# Substitutions in a minibinder against a Negativicutes protein

The starting design was a helical minibinder of 76 residues that rested its first and third helices against a pyridoxamine 5'-phosphate oxidase N-terminal domain-containing protein from Negativicutes. All structures and outcomes here were computed predictions, untested by experiment.

Target sequence: MFSPQITAILKKQLFFLGTTCEGTPRVRPMRPFVDSEGNIWLISYKGTEKNKEIELNNKVELCTVDNNDVLRLQGFLLQEKDIRLEEIKDIRQQIFDNLPNVKDIFKDASDANMVVYKLSVSNVIFRSLDNADISELHFKL

Starting binder sequence: SRPFLQAALRSLLIILDILDPGVLGPNHPEYDRLVREYVDAAARGPPAAPELEAAFRRIIDFVKEKKDEADAARNQ

Here is the predicted structure of the unmutated complex.
């Protein structure tokens, strides 16, 4: 779905997640998890400020810089209740097994304190100092 | 070494994002001390790996404890 270059950035980089809190922007670090189909997943501990912000307004943006490149992903977060049960069970296990340090926080893949979101990407903005093109991608699920 | 320190700080940032210690507020001396212990161990390099892991666990346990206390107070 994404190009190999964008996929490598998604798997390598720490991103910054932008949310809103009653019209006020909020930003924090975020490590996405990318599955074998190229879907992007985010996790949070239950009851965090970002968890509450996402419940009120699920429109978000992820941003990162990798060397000379800037990658922005604009979209919205789907909650677990809106995702097929078998997909959620599978992805929770993949996250628990593969995302760094998750085992330090959560007991197992079914830990109720682990909140999982799926990113539905609306736009992709990719800029490079070597190629200063602006591009937007529309994803249809 | 430099790569060891960078990896350790990156791991802390990821975990702190997941946990979101905002419930502690801006001036929490015990949390600050725990973070300093972690950073100091990371700066000593790979021989301090056991100390680094123990300090990491203490940060995680502390923040989880404070979130549980805050949740209990909210639900009373």
């Amino acid at each position: 779905m994404f190009s190999p270059q964008i996929t490598a950035i998604l798997k390598k980089q720490l991103f910054f997640l932008g949310t809103t809190c009653e019209g006020t922007p909020r930003v924090r670090p975020m490590r996405p998890f990318v599955d074998s189909e190229g879907n992007i997943w985010l996790i949070s501990y239950k009851g965090t400020e970002k968890n509450k912000e996402i419940e009120l307004n699920n429109k978000v943006e992820l941003c990162t810089v990798d060397n000379n490149d800037v990658l922005r992903l604009q979209g919205f977060l789907l909650q677990e209740k809106d995702i097929r049960l078998e997909e959620i069970k599978d992805i929770r296990q993949q996250i628990f097994d593969n995302l760094p340090n998750v085992k330090d926080i959560f007991k197992d893949a079914s830990d109720a304190n682990m909140v999982v979101y799926k990113l539905s990407v609306s736009n992709v903005i990719f800029r490079s100092l070597d190629n200063a093109d602006i591009s937007e991608l529309h994803f249809k699920l | 070494s430099r790569p060891f320190l960078q990896a350790a700080l990156r791991s802390l940032l990821i975990i702190l994002d997941i946990l979101d210690p905002g419930v502690l507020g801006p001036n929490h001396p015990e949390y600050d001390r725990l973070v300093r212990e972690y950073v100091d161990a990371a700066a000593r390099g790979p021989p301090a790996a056991p100390e680094l892991e123990a300090a990491f666990r203490r940060i995680i346990d502390f923040v989880k404890e404070k979130k549980d206390e805050a949740d209990a107070a909210r639900n009373q």

On binder helix 1, Ile18 lay against target Ile43, Ser44, Ile105 and Phe106, and its backbone hydrogen-bonded to that of target Tyr45. Binder Ile15 and Leu19 also met target Ile105. On helix 3, binder Phe56 and Ile60 rested against target Asp104, while binder Lys64 and Lys67 lay along target Tyr45.

Each step altered the parent sequence, meaning the best binder so far, and was compared with it. Substitutions were carried forward only where stated.

## Lysine in place of Arg10, histidine in place of Ser11

For the variant with Lys10 and His11, predicted affinity declined. In helix 1, Arg10 had hydrogen-bonded to the backbone of target Lys12, despite the nearby positive charge of target Arg31, and Ser11 had grazed target Asn101. The variant could not be placed confidently, leaving the role of each substitution unclear.

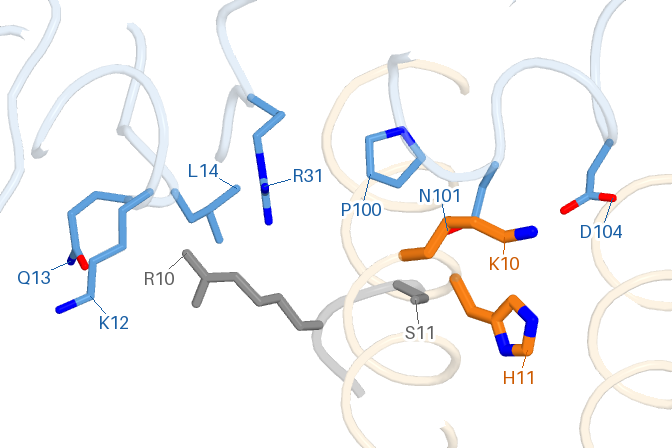
Lys10 and His11 (orange) overlaid on the parent's pose, with the old side chains in gray and target residues including Lys12, Arg31 and Asn101 in blue. Only one of the repeated predictions is pictured each time, with dashes for its possible hydrogen bonds; the description keeps to bonds found in a majority of the models.

## Leucine in place of Arg10, arginine in place of Asp17

With Leu10 and Arg17, modelled binding went down, and no reliable pose emerged. Asp17 of helix 1 had touched target Pro29 and Met30 and made a backbone hydrogen bond to target Lys50. Leucine cannot supply Arg10's side-chain hydrogen bond, and Arg17 may have brought positive charge too near that lysine; either could have contributed.

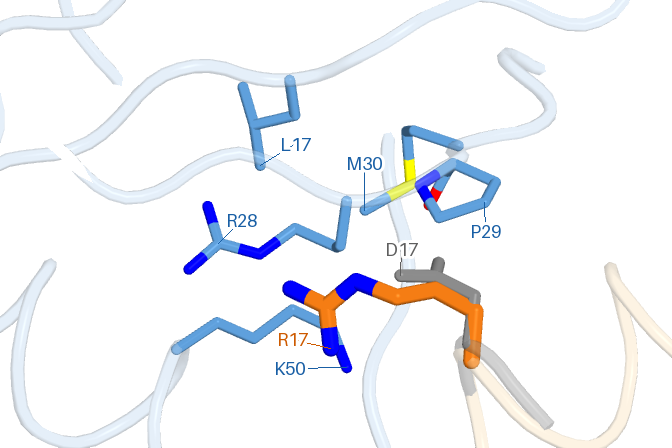
Arginine in place of Asp17, overlaid on the parent's pose near target Arg28, Pro29, Met30 and Lys50.

## Lysine in place of Phe56

For Lys56, binding was expected to rise. Phe56 of helix 3 had lain against target Asn101 and Asp104, an aromatic ring on a polar patch. Lysine kept the contact with Asp104 and added a salt bridge, so complementary charge probably explained the gain, although binder Asp17 lost contact with target Met30. Lys56 entered the parent sequence.

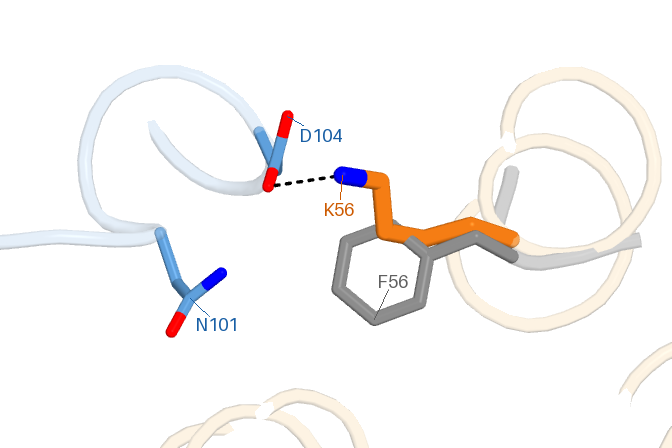
Lysine in place of Phe56, with target Asn101 and Asp104.

## Phenylalanine in place of Ile18

The Phe18 variant was predicted to be affinity-reducing. It preserved the backbone hydrogen bond with target Tyr45 and still met target Ile43 and Ile105, but exchanged Ser44 and Phe106 for Val102. Both side chains are hydrophobic, which suggested that shape mattered, with branched isoleucine fitting this patch better than a flat ring.

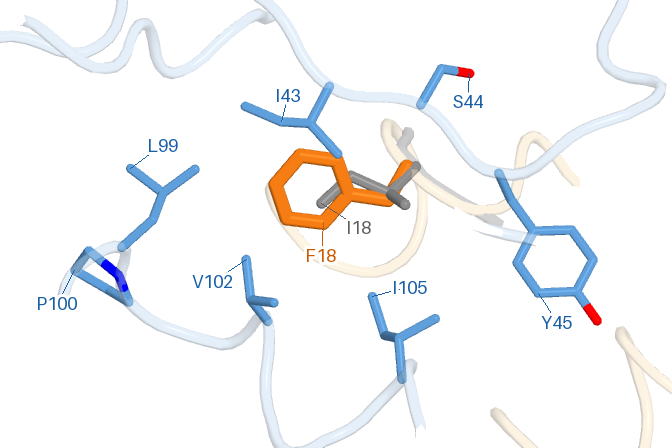
Phenylalanine in place of Ile18, with target Ile43, Tyr45, Val102 and Ile105.

## Tyrosine in place of Ile18, phenylalanine in place of Asp20

For the variant with Tyr18 and Phe20, computed affinity declined. Tyr18 behaved as phenylalanine had, reaching target Val102 while losing Ser44 and Phe106. In the loop after helix 1, Phe20 touched target Thr48, as aspartate had. The result was consistent with a poor aromatic fit at position 18, though the two effects were not separated.

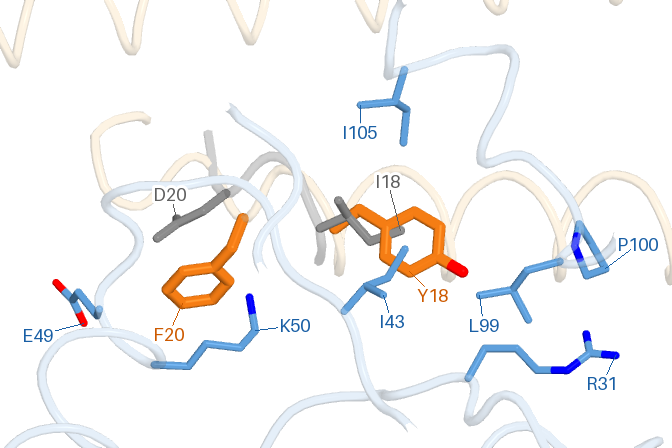
Tyr18 and Phe20 substitutions, with target Ile43, Glu49, Lys50 and Ile105.

## Glutamate in place of Leu19, lysine in place of Asp20

With Glu19 and Lys20, predicted binding went down sharply. Leu19, at the end of helix 1, had nestled against target Tyr45 and Ile105, and Asp20 against target Thr48. The variant's placement was uncertain. A carboxylate would plausibly be costly at leucine's hydrophobic site, but the neighboring charge reversal could also have mattered.

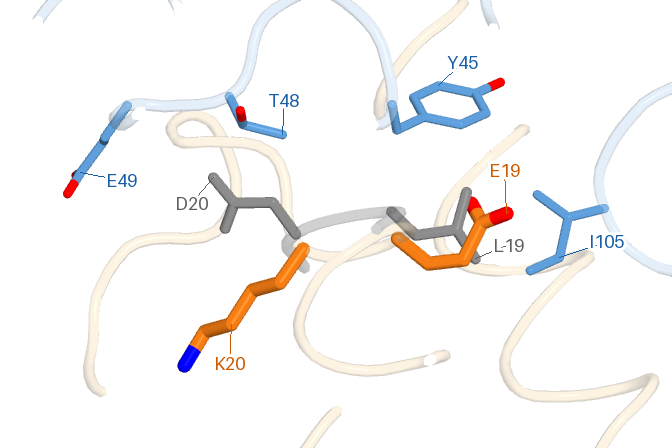
Glu19 and Lys20 substitutions, with target Tyr45, Thr48, Glu49 and Ile105.

## Proline in place of Asp20, aspartate in place of Lys56

For Pro20 with Asp56, binding was expected to fall steeply, and the complex had no dependable arrangement. Aspartate put a like charge where Lys56 had formed its salt bridge to target Asp104. Proline, which restricts the backbone, may also have disturbed the binder loop beside target Thr48.

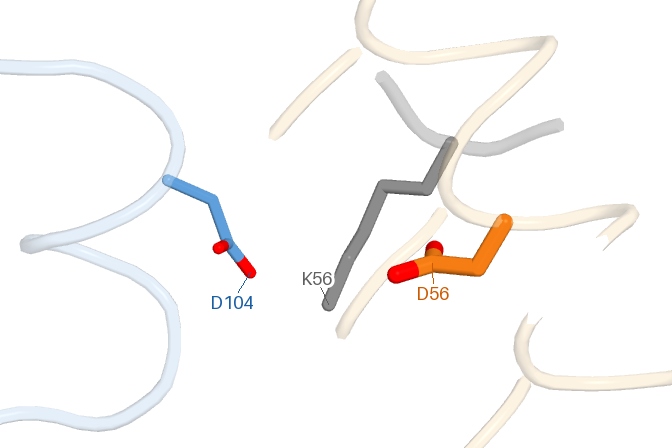
Aspartate in place of Lys56, with target Asp104.

## Methionine in place of Ile60

The prediction classed Met60 as strongly affinity-reducing. Ile60 of helix 3 had pressed against target Asp104, whereas the variant could not be positioned with confidence. Methionine is longer and more flexible but similarly nonpolar, and the contacts did not explain so large a loss in this parent sequence.

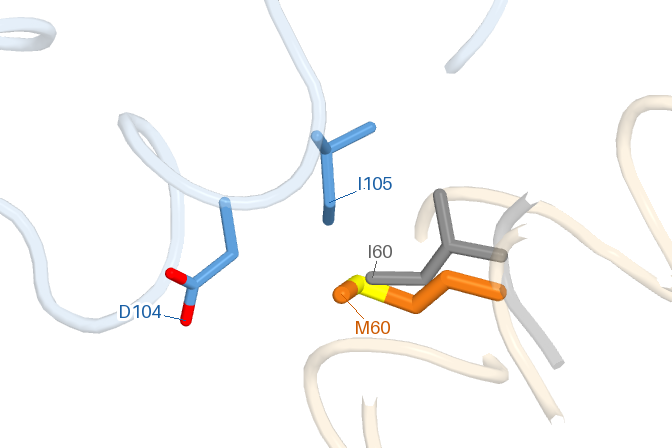
Methionine in place of Ile60, with target Asp104 and Ile105.

## Tyrosine in place of Leu19

For the Tyr19 variant, predicted affinity declined greatly. Leucine's contacts with target Tyr45 and Ile105 gave way to an unresolved pose. Together with the earlier variant containing Glu19, this suggested that the site suited a moderately sized aliphatic side chain better than a bulkier or more polar one.

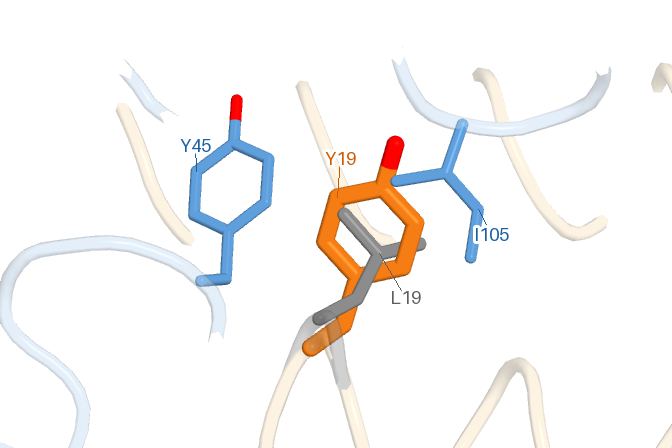
Tyrosine in place of Leu19, with target Tyr45 and Ile105.

## Phenylalanine in place of Ile15

With Phe15, computed binding went down. Ile15 of helix 1 had contacted target Asn101 and Ile105, but the ring retained only Asn101. Binder Lys56 gained a hydrogen bond to that asparagine, which apparently did not compensate for a poorer hydrophobic fit.

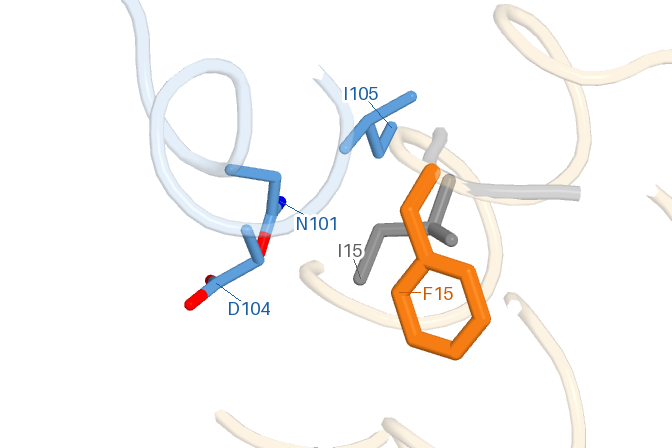
Phenylalanine in place of Ile15, with target Asn101, Asp104 and Ile105.

## Tyrosine in place of Glu53, leucine in place of Lys64

For Tyr53 with Leu64, both in helix 3, binding was expected to fall. Tyr53 removed a negative charge near target Asp104 but only brushed that residue. Leu64 stayed against target Tyr45 yet lost lysine's contact with target Ile105 and the hydrogen bond to its backbone. Binder Ile18 and Lys56 also lost packing against target Ser44 and Asp104, respectively. These losses seemingly outweighed any relief of repulsion.

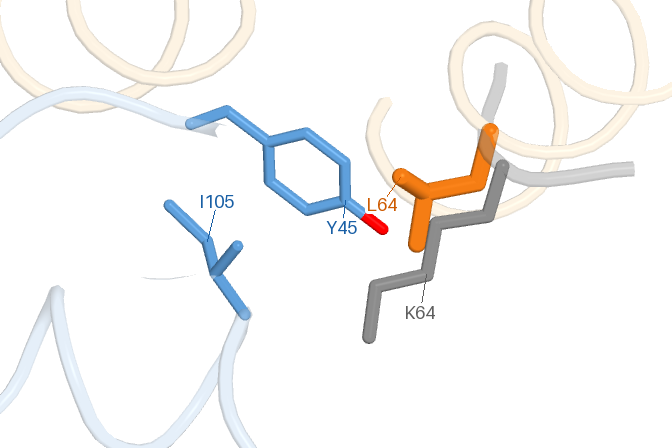
Leucine in place of Lys64, with target Tyr45 and Ile105.

## Isoleucine in place of Val35

The Ile35 variant was predicted to be roughly affinity-neutral. Neither residue at this helix 2 position made lasting contact with the target, so the extra methylene group presumably had little bearing on the interface. The parent sequence kept valine.

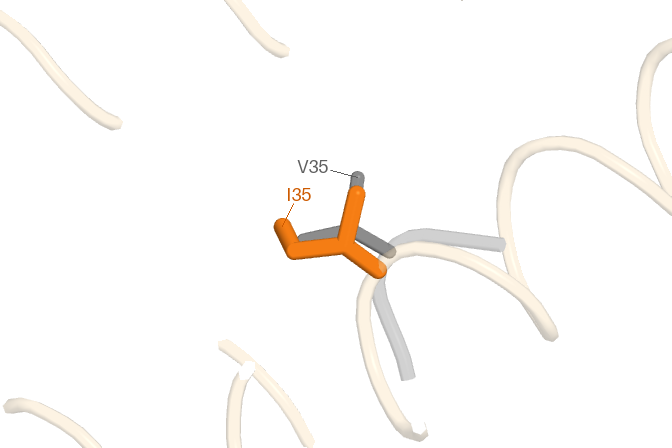
Isoleucine in place of Val35, with no target residue near enough to draw.

## Alanine in place of Lys56

For the Ala56 variant, modelled affinity declined. Alanine lost both the packing and the salt bridge with target Asp104, and a hydrogen bond from binder Ser11 to target Asn101 disappeared. The decline came even though binder Glu53 no longer sat near the like charge of target Asp104, supporting the inference that lysine's charge pairing was valuable.

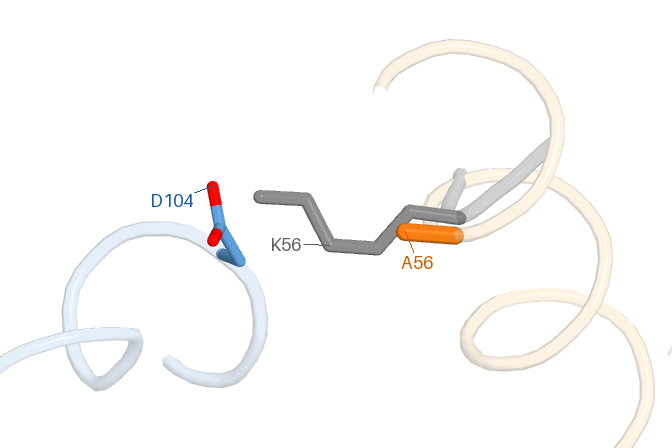
Alanine in place of Lys56, with target Asp104.

## Tyrosine in place of Ser11, asparagine in place of Ile60

With Tyr11 and Asn60, predicted binding went down by a wide margin, and no trustworthy pose remained. Ser11 had hydrogen-bonded to target Asn101, and Ile60 had leaned on target Asp104. Crowding by the large ring and loss of isoleucine's packing were both plausible causes.

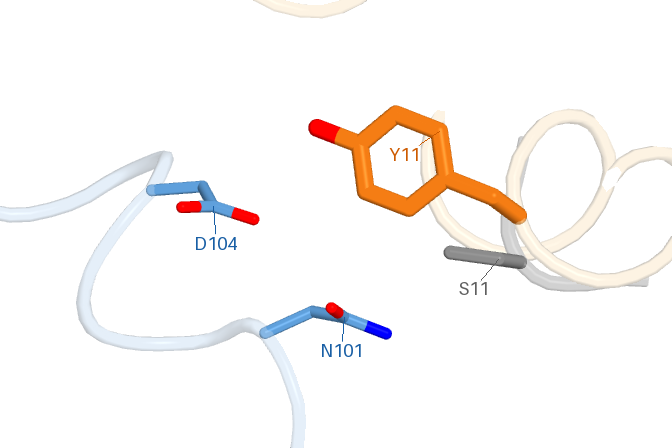
Tyrosine in place of Ser11, with target Asn101 and Asp104.

## Tyrosine in place of Ile15, glutamine in place of Asp20

For Tyr15 with Gln20, binding was expected to fall sharply. Ile15 had met target Asn101 and Ile105, and Asp20 had met target Thr48, but the new contacts could not be established. A poorly fitting ring would agree with the Phe15 result, although an effect of glutamine could not be excluded.

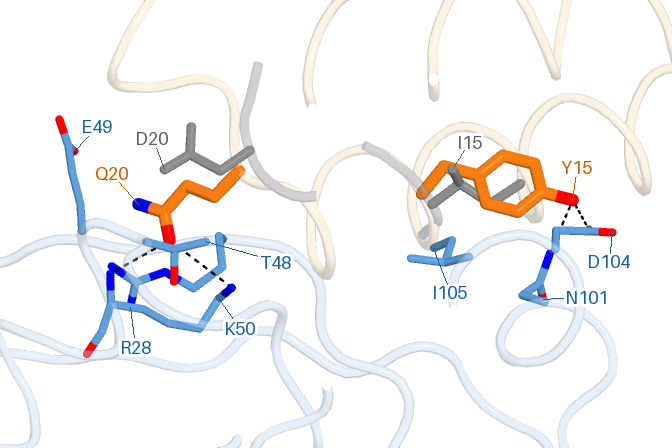
Tyr15 and Gln20 substitutions, with target Thr48, Glu49, Asn101 and Ile105.

## Serine in place of Asp17, arginine in place of Lys67

The prediction classed Ser17 with Arg67 as affinity-enhancing. Ser17 remained against target Pro29, without the earlier backbone hydrogen bond to target Lys50. On helix 3, Arg67 kept lysine's contact with target Tyr45, reached target Thr48 and hydrogen-bonded to the backbone of target Gly47. Wider coverage of this target loop may have helped, though neither substitution was tested alone. Both joined the parent sequence.

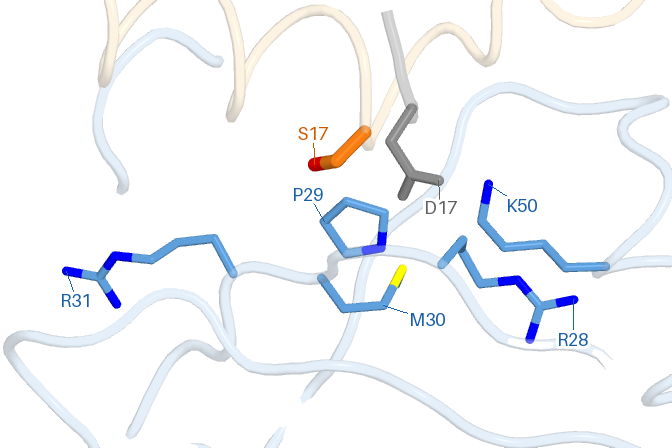
Serine in place of Asp17, with target Pro29, Met30 and Lys50.

## Methionine in place of Ile60, leucine in place of Arg67

For the variant with Met60 and Leu67, computed affinity held about steady. Leu67 still touched target Tyr45 and Thr48 but gave up the hydrogen bond to target Gly47, while binder Asp71 gained contact with target Lys46 and Gly47. Met60 packed against target Asp104, as isoleucine had, though binder Lys56 ceased to do so. Methionine's earlier cost thus appeared to depend on the surrounding sequence. Neither substitution was retained.

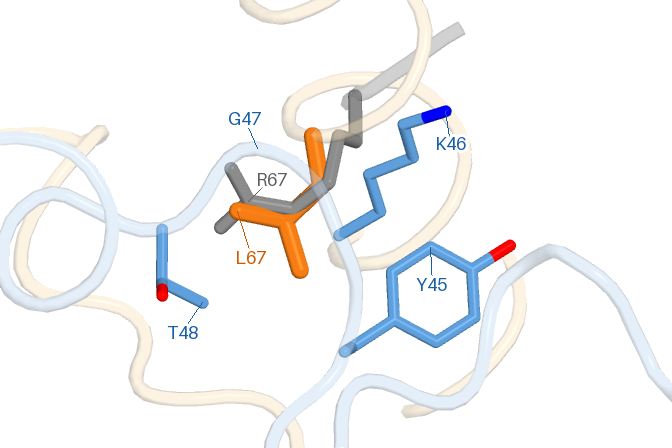
Leucine in place of Arg67, with target Tyr45, Lys46, Gly47 and Thr48.

## Methionine in place of Ile15

With Met15, modelled binding went down. Methionine preserved the contacts with target Asn101 and Ile105, while binder Arg10 gained contact with target Leu14 and binder Asp20 hydrogen-bonded to the backbone of target Glu49. The contacts did not account for the decline, though a preference for isoleucine's compact shape would fit every variant at this position.

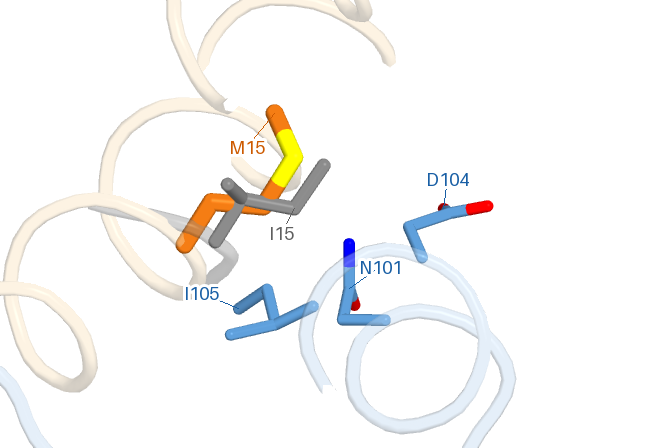
Methionine in place of Ile15, with target Asn101, Asp104 and Ile105.

## Threonine in place of Ser11, valine in place of Arg67

For Thr11 with Val67, binding was expected to rise. Thr11 only skimmed target Asn101, as serine had in this parent. Val67 lost arginine's hydrogen bond but lay against target Tyr45, Gly47 and Thr48. Binder Ile18 and Asp20 gained hydrogen bonds with target Lys50, and binder Asp71 reached target Gly47, while binder Ile14 left target Arg31. The smaller valine may have let the binder settle against the target loop, but its share was not isolated. Both substitutions were kept.

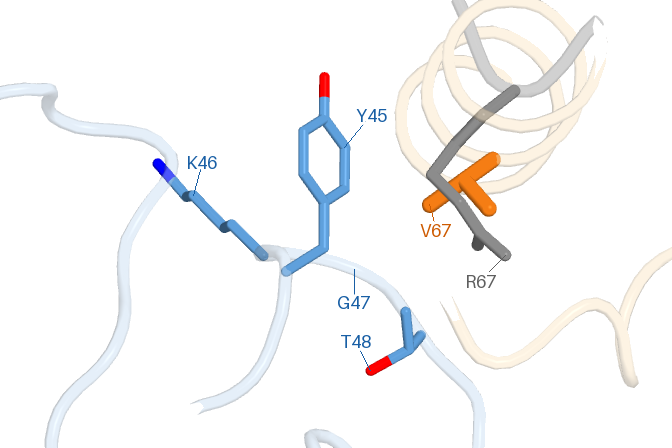
Valine in place of Arg67, with target Tyr45, Lys46, Gly47 and Thr48.

## The resulting design and the target's preferences

The best design carried Thr11, Ser17, Lys56 and Val67. It ranked far above the start in predicted binding, and its interface was modelled with confidence.

Final binder sequence: SRPFLQAALRTLLIILSILDPGVLGPNHPEYDRLVREYVDAAARGPPAAPELEAAKRRIIDFVKEKVDEADAARNQ

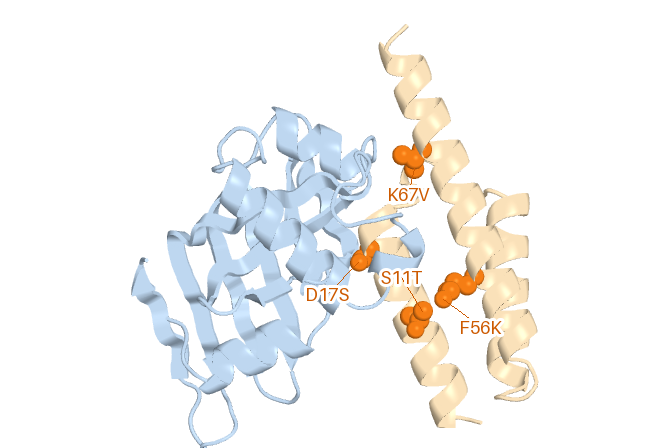
The whole final complex, with the target in pale blue, the binder in pale orange and side chains differing from the start as orange spheres.

The predictions favored branched aliphatic side chains on binder helix 1. Ile15, Ile18 and Leu19 gathered around target Ile105, with Ile18 also pairing its backbone with target Tyr45. Near target Asp104, they favored a positive charge at binder position 56, supported by Ile60 packing and a hydrogen bond from binder Arg57 to that aspartate's backbone.

Farther along helix 3, the best design kept Lys64, long enough to lie against target Tyr45 and hydrogen-bond to the backbone of target Ile105. Binder position 67 appeared to need contact with the target loop at Gly47 and Thr48 more than a charge, and binder Asp71 formed a salt bridge with target Lys52. Small polar residues were favored at binder positions 11 and 17, although each arrived with a second substitution.

The predictions argued against aromatic rings at binder positions 15, 18 and 19, methionine at 15, and loss of the positive charge at 56. Replacing binder Ile60 was risky and depended on context. On the weaker evidence of paired substitutions, they also disfavored a negative charge at position 19 and removal of binder Arg10 or Lys64, whose side chains hydrogen-bonded to the target's backbone.